# Recognizing an exposed sheet on an AraC-type domain

The surface of a β-sheet poses a mixed chemical problem. Backbone groups along its edge need hydrogen-bond partners, while charged and nonpolar side chains lie close together, and a binder must compensate for the water it displaces from the polar ones. Here a nanobody faced such a strand-rich site on an AraC-type arabinose-binding/dimerisation domain-containing protein from Burkholderiales.

Target sequence: MIDLKIKHHFSGREYAKEMTLPARHYAETHSHNFDHLSILARGTVTVTIDGVEEMHVGPTCITIRAGQVHHIEALTDSVWFCVHAHEGTDPDKVDSVLIKEA

Starting nanobody: QVQLVESGGGLVQPGGSLRLSCAASGFTFSDYSMNWVRQPPGKGLEWVSGIYYLTDLQTYADSVEGRFTIIRDNDKKMVYLQMTSLKTEDTAVYYCAREDREYKGVGEIELQVEGQGTQVTVSS

Co-folded model of the target and the binder:
């Protein structure tokens, strides 16, 4: 099991989830209740959304629509952020608000 | 059935060059990222290089970057590894590998090694 080195950043009006994905690793994220931004701060990844795969070279920013699951594969060591509008500050509760449960 | 057949290995002096070949069959070659991995004597597999199927972006392990070049030819269904400035620590059995396309959650990308490999020996 790899360590994504997750860090949580709260402004009181935004939430950013920072993840480090080493080269040759993948992550599939849950769908979310709201549109959000994903920022590839460093590295090269592929992102697959609704079966469409695209390569992205950081720094770049991608909008993820509510309900979309996205699959990300790091071609090089990569750092990325998922950014949400969110007024809470509790890292133990943020997923229950943002992640869409099946 | 997926088949991967490696060739081109041999005995070479330090500083020398070799070009490894991998012939692929039994799958839609152009749909898969391809990789080279190697197994040094008495050690496990280590990743060497990869080539991304959509853009041909090349990636390399730090230990080989600047010395090795991965090349693919979709028409011939071939992957090559051009090796230069070879060192004794490059001695290994080299395998080409297809990237596994079915994975969920979070994890390390799995590479499918199917062939017998090709021996590269770097020694004076």
């Amino acid at each position: 099991m790899i360590d994504l080195k997750i860090k949580h950043h709260f402004s009181g009006r935004e939430y950013a989830k920072e993840m480090t994905l080493p080269a040759r690793h993948y992550a599939e994220t849950h769908s979310h209740n709201f549109d959000h931004l994903s920022i590839l701060a460093r590295g090269t990844v592929t992102v697959t959304i609704d079966g469409v795969e695209e390569m992205h070279v950081g720094p770049t920013c991608i909008t993820i629509r509510a309900g979309q699951v996205h699959h990300i594969e790091a071609l090089t060591d990569s750092v990325w952020f998922c950014v949400h509008a969110h007024e809470g500050t509790d890292p133990d509760k943020v997923d229950s608000v943002l992640i869409k449960e099946a | 059935q997926v088949q991967l057949v490696e060739s081109g290995g041999g005995l070479v002096q330090p500083g020398g060059s070799l070009r490894l070949s991998c012939a692929a069959s039994g799958f839609t070659f152009s749909d898969y990222s391809m990789n080279w991995v190697r197994q040094p004597p008495g050690k496990g597999l280590e990743w060497v290089s990869g080539i991304y199927y959509l853009t041909d972006l090349q990636t390399y392990a730090d230990s080989v970057e600047g010395r090795f070049t991965i090349i693919r030819d979709n028409d011939k269904k071939m992957v090559y590894l051009q090796m230069t400035s070879l060192k004794t620590e490059d001695t290994a059995v080299y395998y080409c590998a297809r990237e596994d396309r079915e994975y969920k959650g979070v994890g390390e990308i799995e590479l499918q090694v199917e062939g017998q490999g090709t021996q590269v020996t770097v020694s004076s």

All structures and binding outcomes described here were computed, not measured. Residues are numbered sequentially along each chain, without an antibody numbering scheme. Each variant was made from, and compared with, the best design so far, called the working design.

## 1. Position 103

Binder tyrosine 103 was changed to lysine. The tyrosine had rested against target Tyr26 and His71 and hydrogen-bonded to His71 and Glu73. Predicted affinity was higher, and this became the working design. Lys103 kept the packing and formed a salt bridge with Glu73, which probably outweighed the loss of binder Lys104's backbone hydrogen bond to target Tyr26 and binder Ile109's contact with target His25.

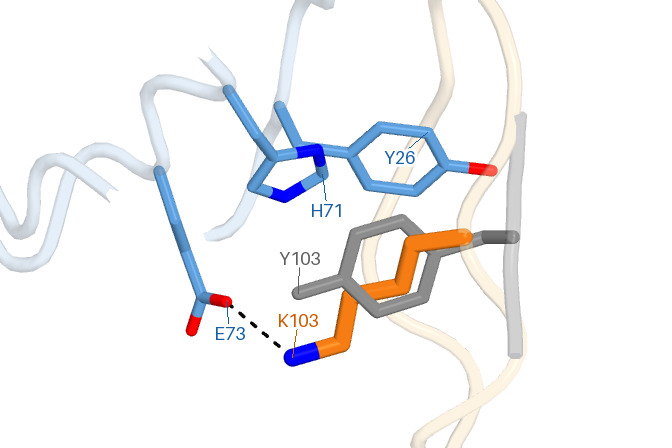
Tyrosine 103 (gray) to lysine (orange), with target Tyr26, His71 and Glu73 in blue. The close-ups each come from a single predicted structure, whose polar contacts are dashed; the description keeps to bonds found in a majority of the models.

## 2. Positions 52, 55 and 109

This variant combined tyrosine 52 to valine, threonine 55 to serine and isoleucine 109 to lysine. Tyr52 had covered target Thr46, Glu53, Met55 and Leu75, hydrogen-bonding to Glu53. Thr55 had touched target Met55, and Ile109 target Arg24, Tyr26 and Glu73.

The variant was predicted to bind more weakly and was dropped. Val52 reached only Leu75, and binder Leu54 lost contact with Glu53. New salt bridges, from binder Lys109 to Glu73 and binder Arg101 to Glu53, apparently did not compensate.

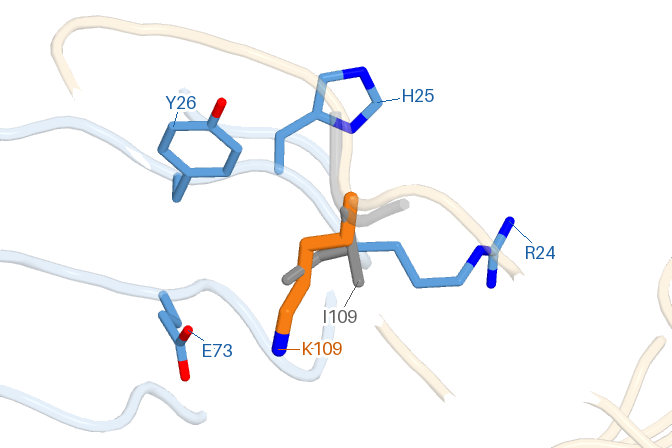
Isoleucine 109 to lysine, with target Arg24, His25, Tyr26 and Glu73.

## 3. Position 107

Glycine 107, whose backbone hydrogen-bonded to that of target Tyr26, was changed to tyrosine. The mutation was computed to be strongly unfavorable, and no reliable complex emerged. Such close backbone pairing may have left no room for a ring.

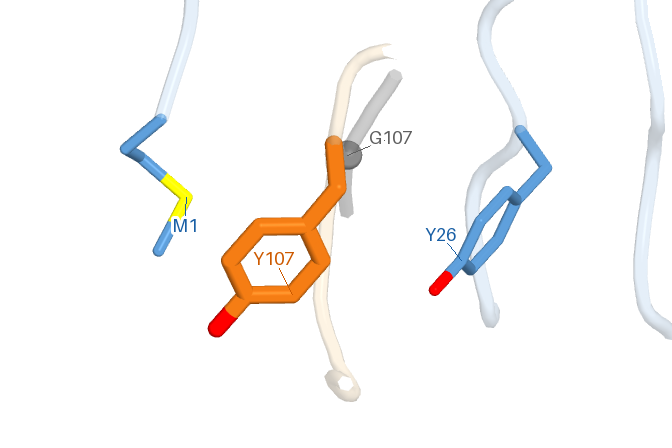
Glycine 107 to tyrosine, with target Met1 and Tyr26.

## 4. Positions 54, 103 and 105

Leucine 54 to isoleucine came with lysine 103 to glycine and glycine 105 to serine. Leu54 had touched target Glu53, Lys103 had bridged to target Glu73, and Gly105 had paired with the backbone of target Glu28. Predicted affinity was far lower, and the binder's placement was uncertain. Losing the salt bridge or disturbing the backbone pairing could each have contributed.

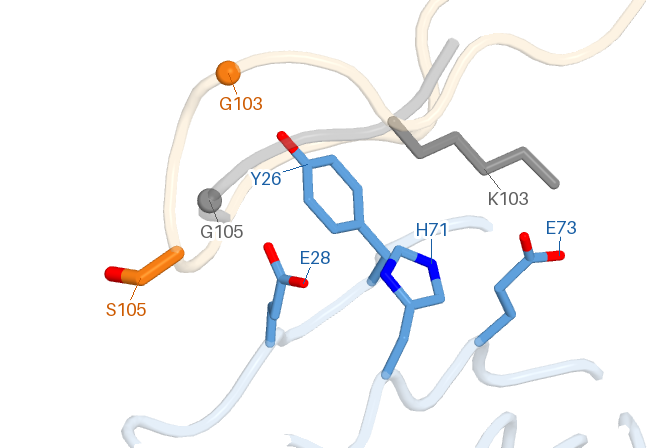
Glycine 105 to serine and lysine 103 to glycine, with target Tyr26, Glu28, His71 and Glu73.

## 5. Position 109

Isoleucine 109 was mutated to asparagine. It had paired with the backbone of target Arg24 and lain against Arg24, Tyr26 and Glu73. By the model, the variant was much less likely to bind, and it had no settled geometry. A polar amide was probably a poor substitute for hydrocarbon against the nonpolar parts of those side chains.

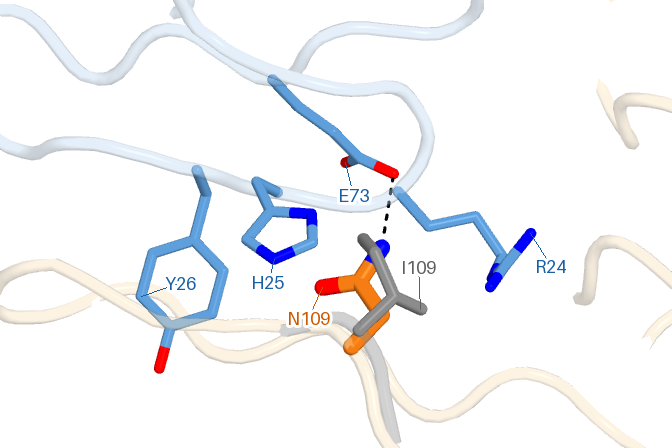
Isoleucine 109 to asparagine, with target Arg24, His25, Tyr26 and Glu73.

## 6. Position 54

Leucine 54 to phenylalanine replaced a side chain that leaned on target Glu53. The predicted effect was strongly negative. No dependable structure showed why, although a larger, rigid ring may have fitted poorly beside the carboxylate.

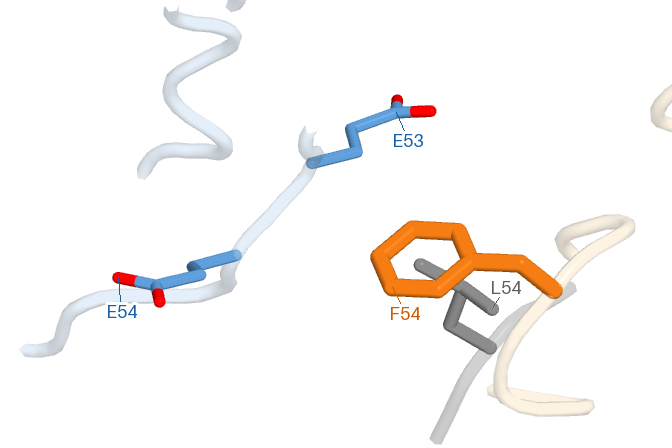
Leucine 54 to phenylalanine, with target Glu53 and Glu54.

## 7. Position 107

Glycine 107, the backbone partner of target Tyr26, was changed to valine. This variant was predicted to bind far more weakly and could not be placed reliably. Since valine fared like the much larger tyrosine, the position may have required glycine's minimal size or its backbone freedom.

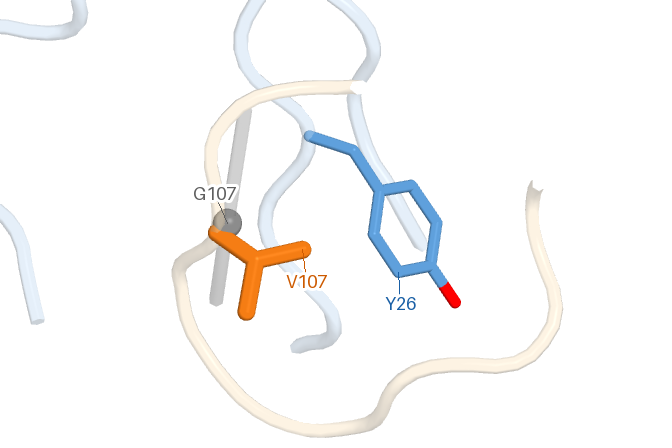
Glycine 107 to valine, with target Tyr26.

## 8. Position 106

Valine 106 to isoleucine lengthened a side chain touching target Leu4 and Ala27. Predicted affinity was essentially unchanged, so valine stayed. Ile106 also reached target Ile2, but the added nonpolar contact seemed to be worth little.

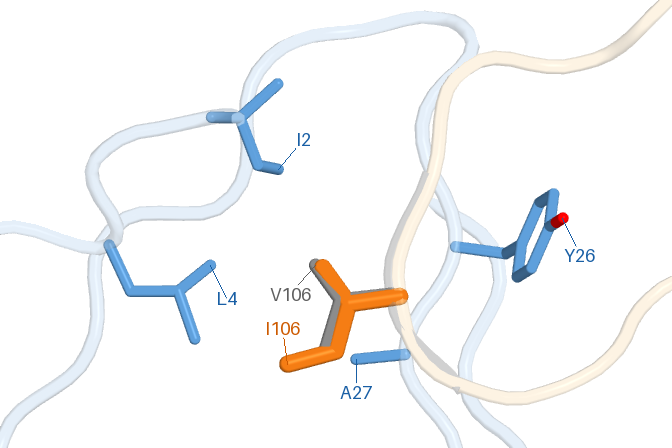
Valine 106 to isoleucine, with target Ile2, Leu4, Tyr26 and Ala27.

## 9. Positions 55, 99 and 108

The mutations were threonine 55 to isoleucine, glutamate 99 to histidine and glutamate 108 to glutamine. Thr55 had touched target Met55, Glu99 had sat near the like charge of target Glu73, and Glu108 had rested on target His25. The combination was computed to be highly unfavorable and gave no trustworthy complex. Any relief of charge repulsion was apparently outweighed, though no single mutation could be blamed.

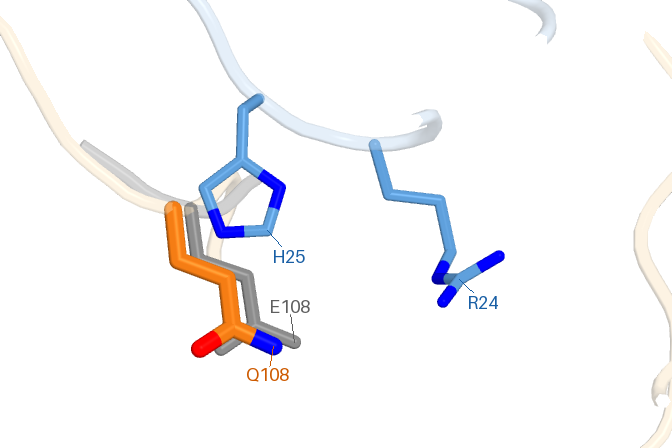
Glutamate 108 to glutamine, with target Arg24 and His25.

## 10. Positions 57, 103 and 112

Leucine 57 to phenylalanine accompanied lysine 103 to tyrosine and glutamine 112 to glutamate. Leu57 had touched target Met55 and Leu75, Lys103 had paired with target Glu73, and Gln112 had made no lasting contact. The variant was predicted to bind more tightly, and all three mutations entered the working design.

Phe57 spread across target Thr44, Met55, Leu75 and Thr76, and binder Thr59 also met Leu75. Tyr103 hydrogen-bonded to Glu73, the contacts lost in variant 1 returned, and Glu112 had no steady partner. Because tyrosine 103 had earlier ranked below lysine, the broader packing of Phe57 was a plausible cause, but it was not tested alone.

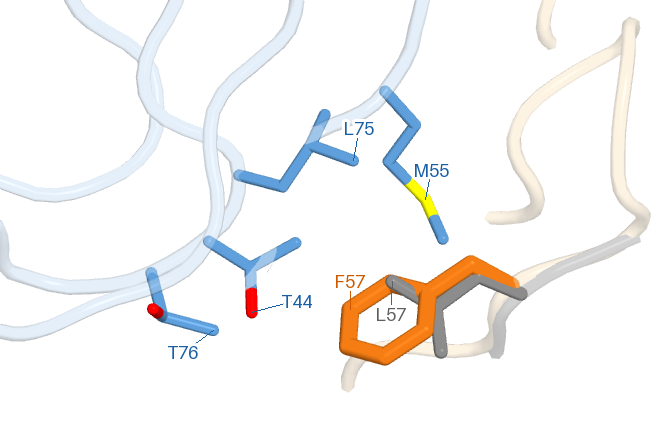
Leucine 57 to phenylalanine, with target Thr44, Met55, Leu75 and Thr76.

## 11. Position 55

Binder threonine 55, which lay against target Met55, was changed to tyrosine. Predicted affinity was much lower. Tyr55 kept that contact and hydrogen-bonded to the methionine's backbone. Binder Tyr52 gained a hydrogen bond to target Thr46 but left Met55, and binder Thr59 left target Leu75. The ring may have disturbed neighboring packing, though the contacts did not explain so large a drop.

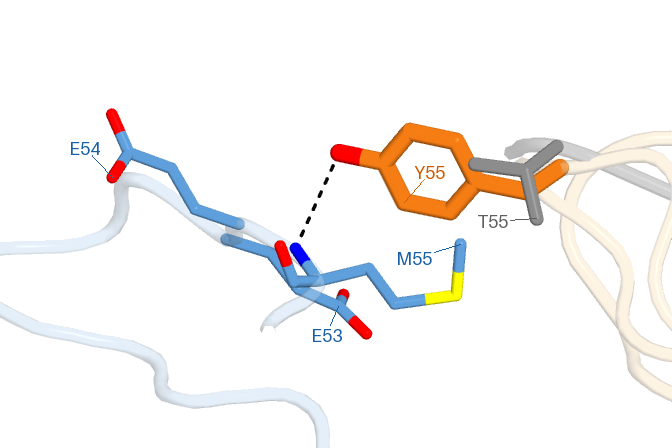
Threonine 55 to tyrosine, with target Glu53, Glu54 and Met55.

## 12. Positions 52, 103 and 104

This variant carried tyrosine 52 to methionine, tyrosine 103 to valine and lysine 104 to aspartate. The tyrosines had supplied packing and hydrogen bonds to target Glu53 and Glu73, respectively, and the Lys104 backbone had bonded to target Tyr26. The model rated binding far less likely and found no convincing arrangement. Loss of both phenolic groups and added negative charge were possible causes.

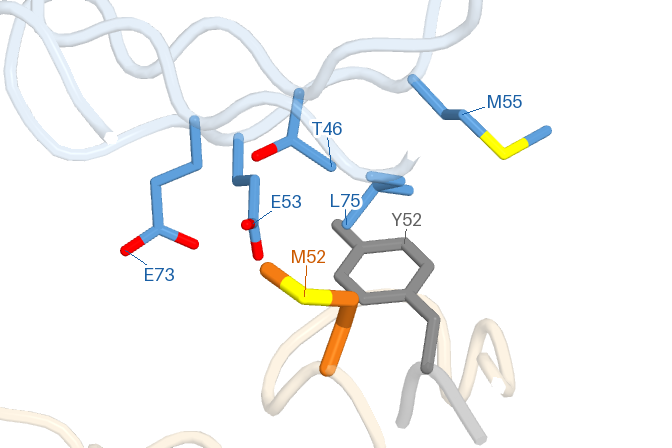
Tyrosine 52 to methionine, with target Thr46, Glu53, Met55, Glu73 and Leu75.

## 13. Positions 52, 103 and 107

Tyrosine 52 to alanine joined tyrosine 103 to aspartate and glycine 107 to tryptophan. The old residues had hydrogen-bonded to target Glu53, Glu73 and Tyr26, respectively. The predicted effect was severely negative, leaving the contacts undefined. Lost packing, repulsion from Glu73 and crowding at the paired backbone could all have played a part.

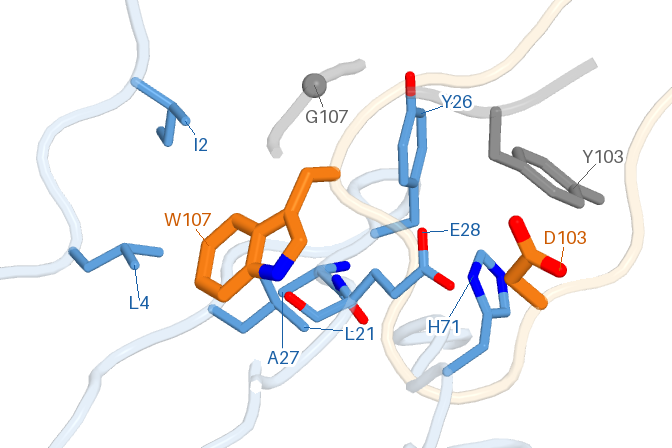
Glycine 107 to tryptophan and tyrosine 103 to aspartate, laid onto the working design's pose near target Tyr26, Ala27, Glu28 and His71.

## 14. Positions 103 and 107

Tyrosine 103 and glycine 107 were both changed to valine. The former had engaged target Tyr26, His71 and Glu73, the latter the Tyr26 backbone. Binding was predicted to be much weaker, with no well-defined complex. Valine 107 alone had been very costly in variant 7, so little could be inferred about valine 103.

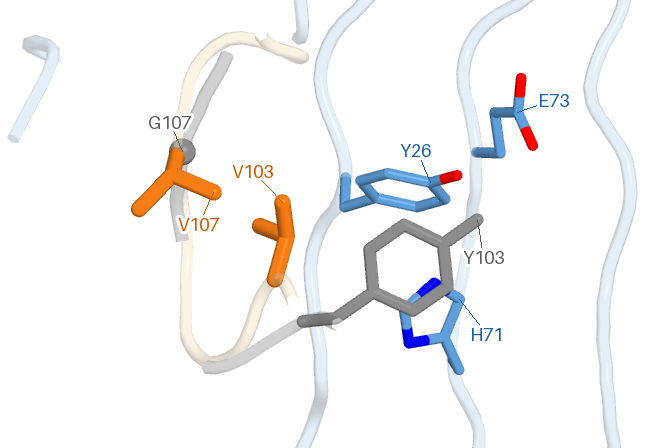
Tyrosine 103 and glycine 107 to valine, with target Tyr26, His71 and Glu73.

## 15. Positions 101 and 106

Arginine 101 to lysine was paired with valine 106 to serine. Arg101 had only grazed target Glu53, while Val106 had contacted target Ile2, Leu4 and Ala27. The predicted effect was about neutral, and neither mutation was kept. Lys101 had no persistent partner and Ser106 retained only Ala27, again suggesting that this nonpolar patch contributed little.

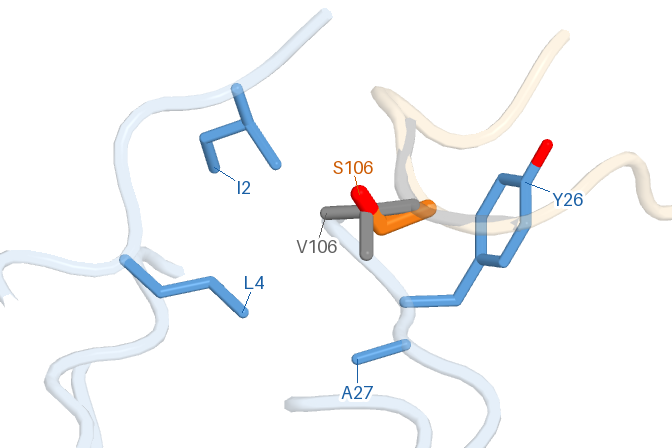
Valine 106 to serine, with target Ile2, Leu4, Tyr26 and Ala27.

## 16. Positions 55, 103 and 108

Threonine 55 to asparagine, tyrosine 103 to glutamate and glutamate 108 to aspartate were introduced together. Thr55 had touched target Met55, Tyr103 had hydrogen-bonded to target Glu73, and Glu108 had rested on target His25. The set was computed to be very unfavorable, and its binding mode was unresolved. A carboxylate facing Glu73 was a likely liability, though its effect was not isolated.

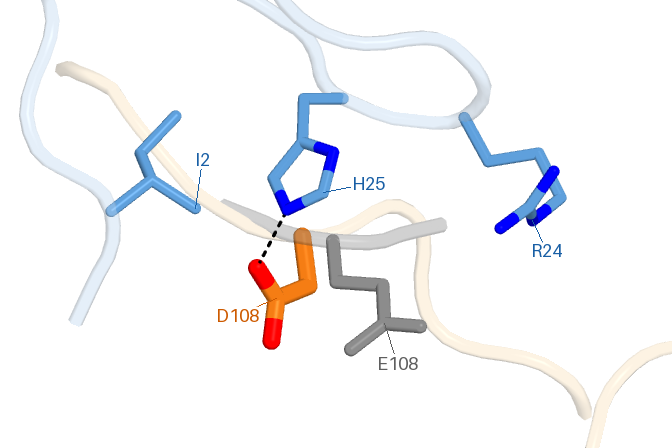
Glutamate 108 to aspartate, with target Ile2, Arg24 and His25.

## 17. Positions 103 and 109

Tyrosine 103 to lysine was combined with isoleucine 109 to valine. Tyr103 had engaged target Tyr26, His71 and Glu73, and Ile109 had lain against target Arg24, His25, Tyr26 and Glu73. Predicted affinity was higher, and both mutations were kept.

Lys103 preserved the packing and restored the salt bridge to Glu73, while binder Lys104 again lost its backbone hydrogen bond. Val109 held the backbone pairing with Arg24 and still touched Arg24 and Glu73. Variant 1 pointed to the salt bridge as a likely contributor, but valine's own effect remained unknown.

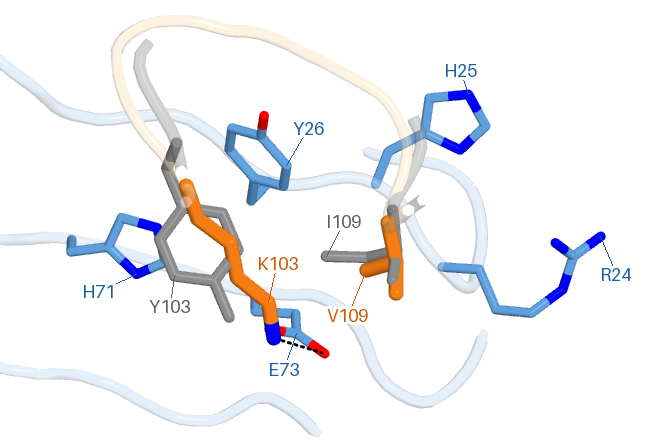
Isoleucine 109 to valine and tyrosine 103 to lysine, with target Arg24, His25, Tyr26, His71 and Glu73.

## What the predictions favored

Variant 17 was the best overall, with predicted binding far better than at the start and an interface modelled with moderate confidence. It carried leucine 57 to phenylalanine, tyrosine 103 to lysine, isoleucine 109 to valine and glutamine 112 to glutamate.

Final nanobody: QVQLVESGGGLVQPGGSLRLSCAASGFTFSDYSMNWVRQPPGKGLEWVSGIYYLTDFQTYADSVEGRFTIIRDNDKKMVYLQMTSLKTEDTAVYYCAREDREKKGVGEVELEVEGQGTQVTVSS

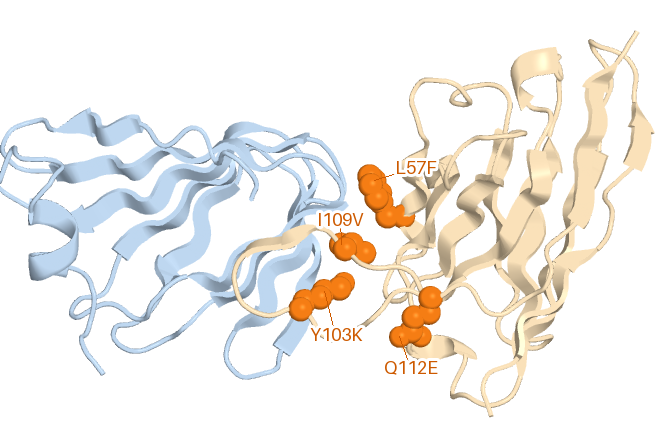
The final complex, with the target pale blue, the binder pale orange and side chains that differ from the start as orange spheres.

The predictions favored a binder loop that paired with the target's backbone, through Gly105, Gly107 and residue 109 opposite target Glu28, Tyr26 and Arg24. They preferred glycine at 107, a branched hydrocarbon at 109 and lysine at 103, where it could lie along target Tyr26 and His71 and offset the charge of Glu73. Tyrosine was a workable alternative at 103, and position 106 tolerated both isoleucine and serine.

On the patch around target Glu53, Met55 and Leu75, the favored binder set aromatic Tyr52 and Phe57 beside Leu54 and a small Thr55. The clearest things to avoid were bulk at 107, a polar amide at 109 and aromatic rings at 54 or 55. Acidic residues at 103 and replacements of Tyr52 were also disfavored, although they were seen only alongside other mutations.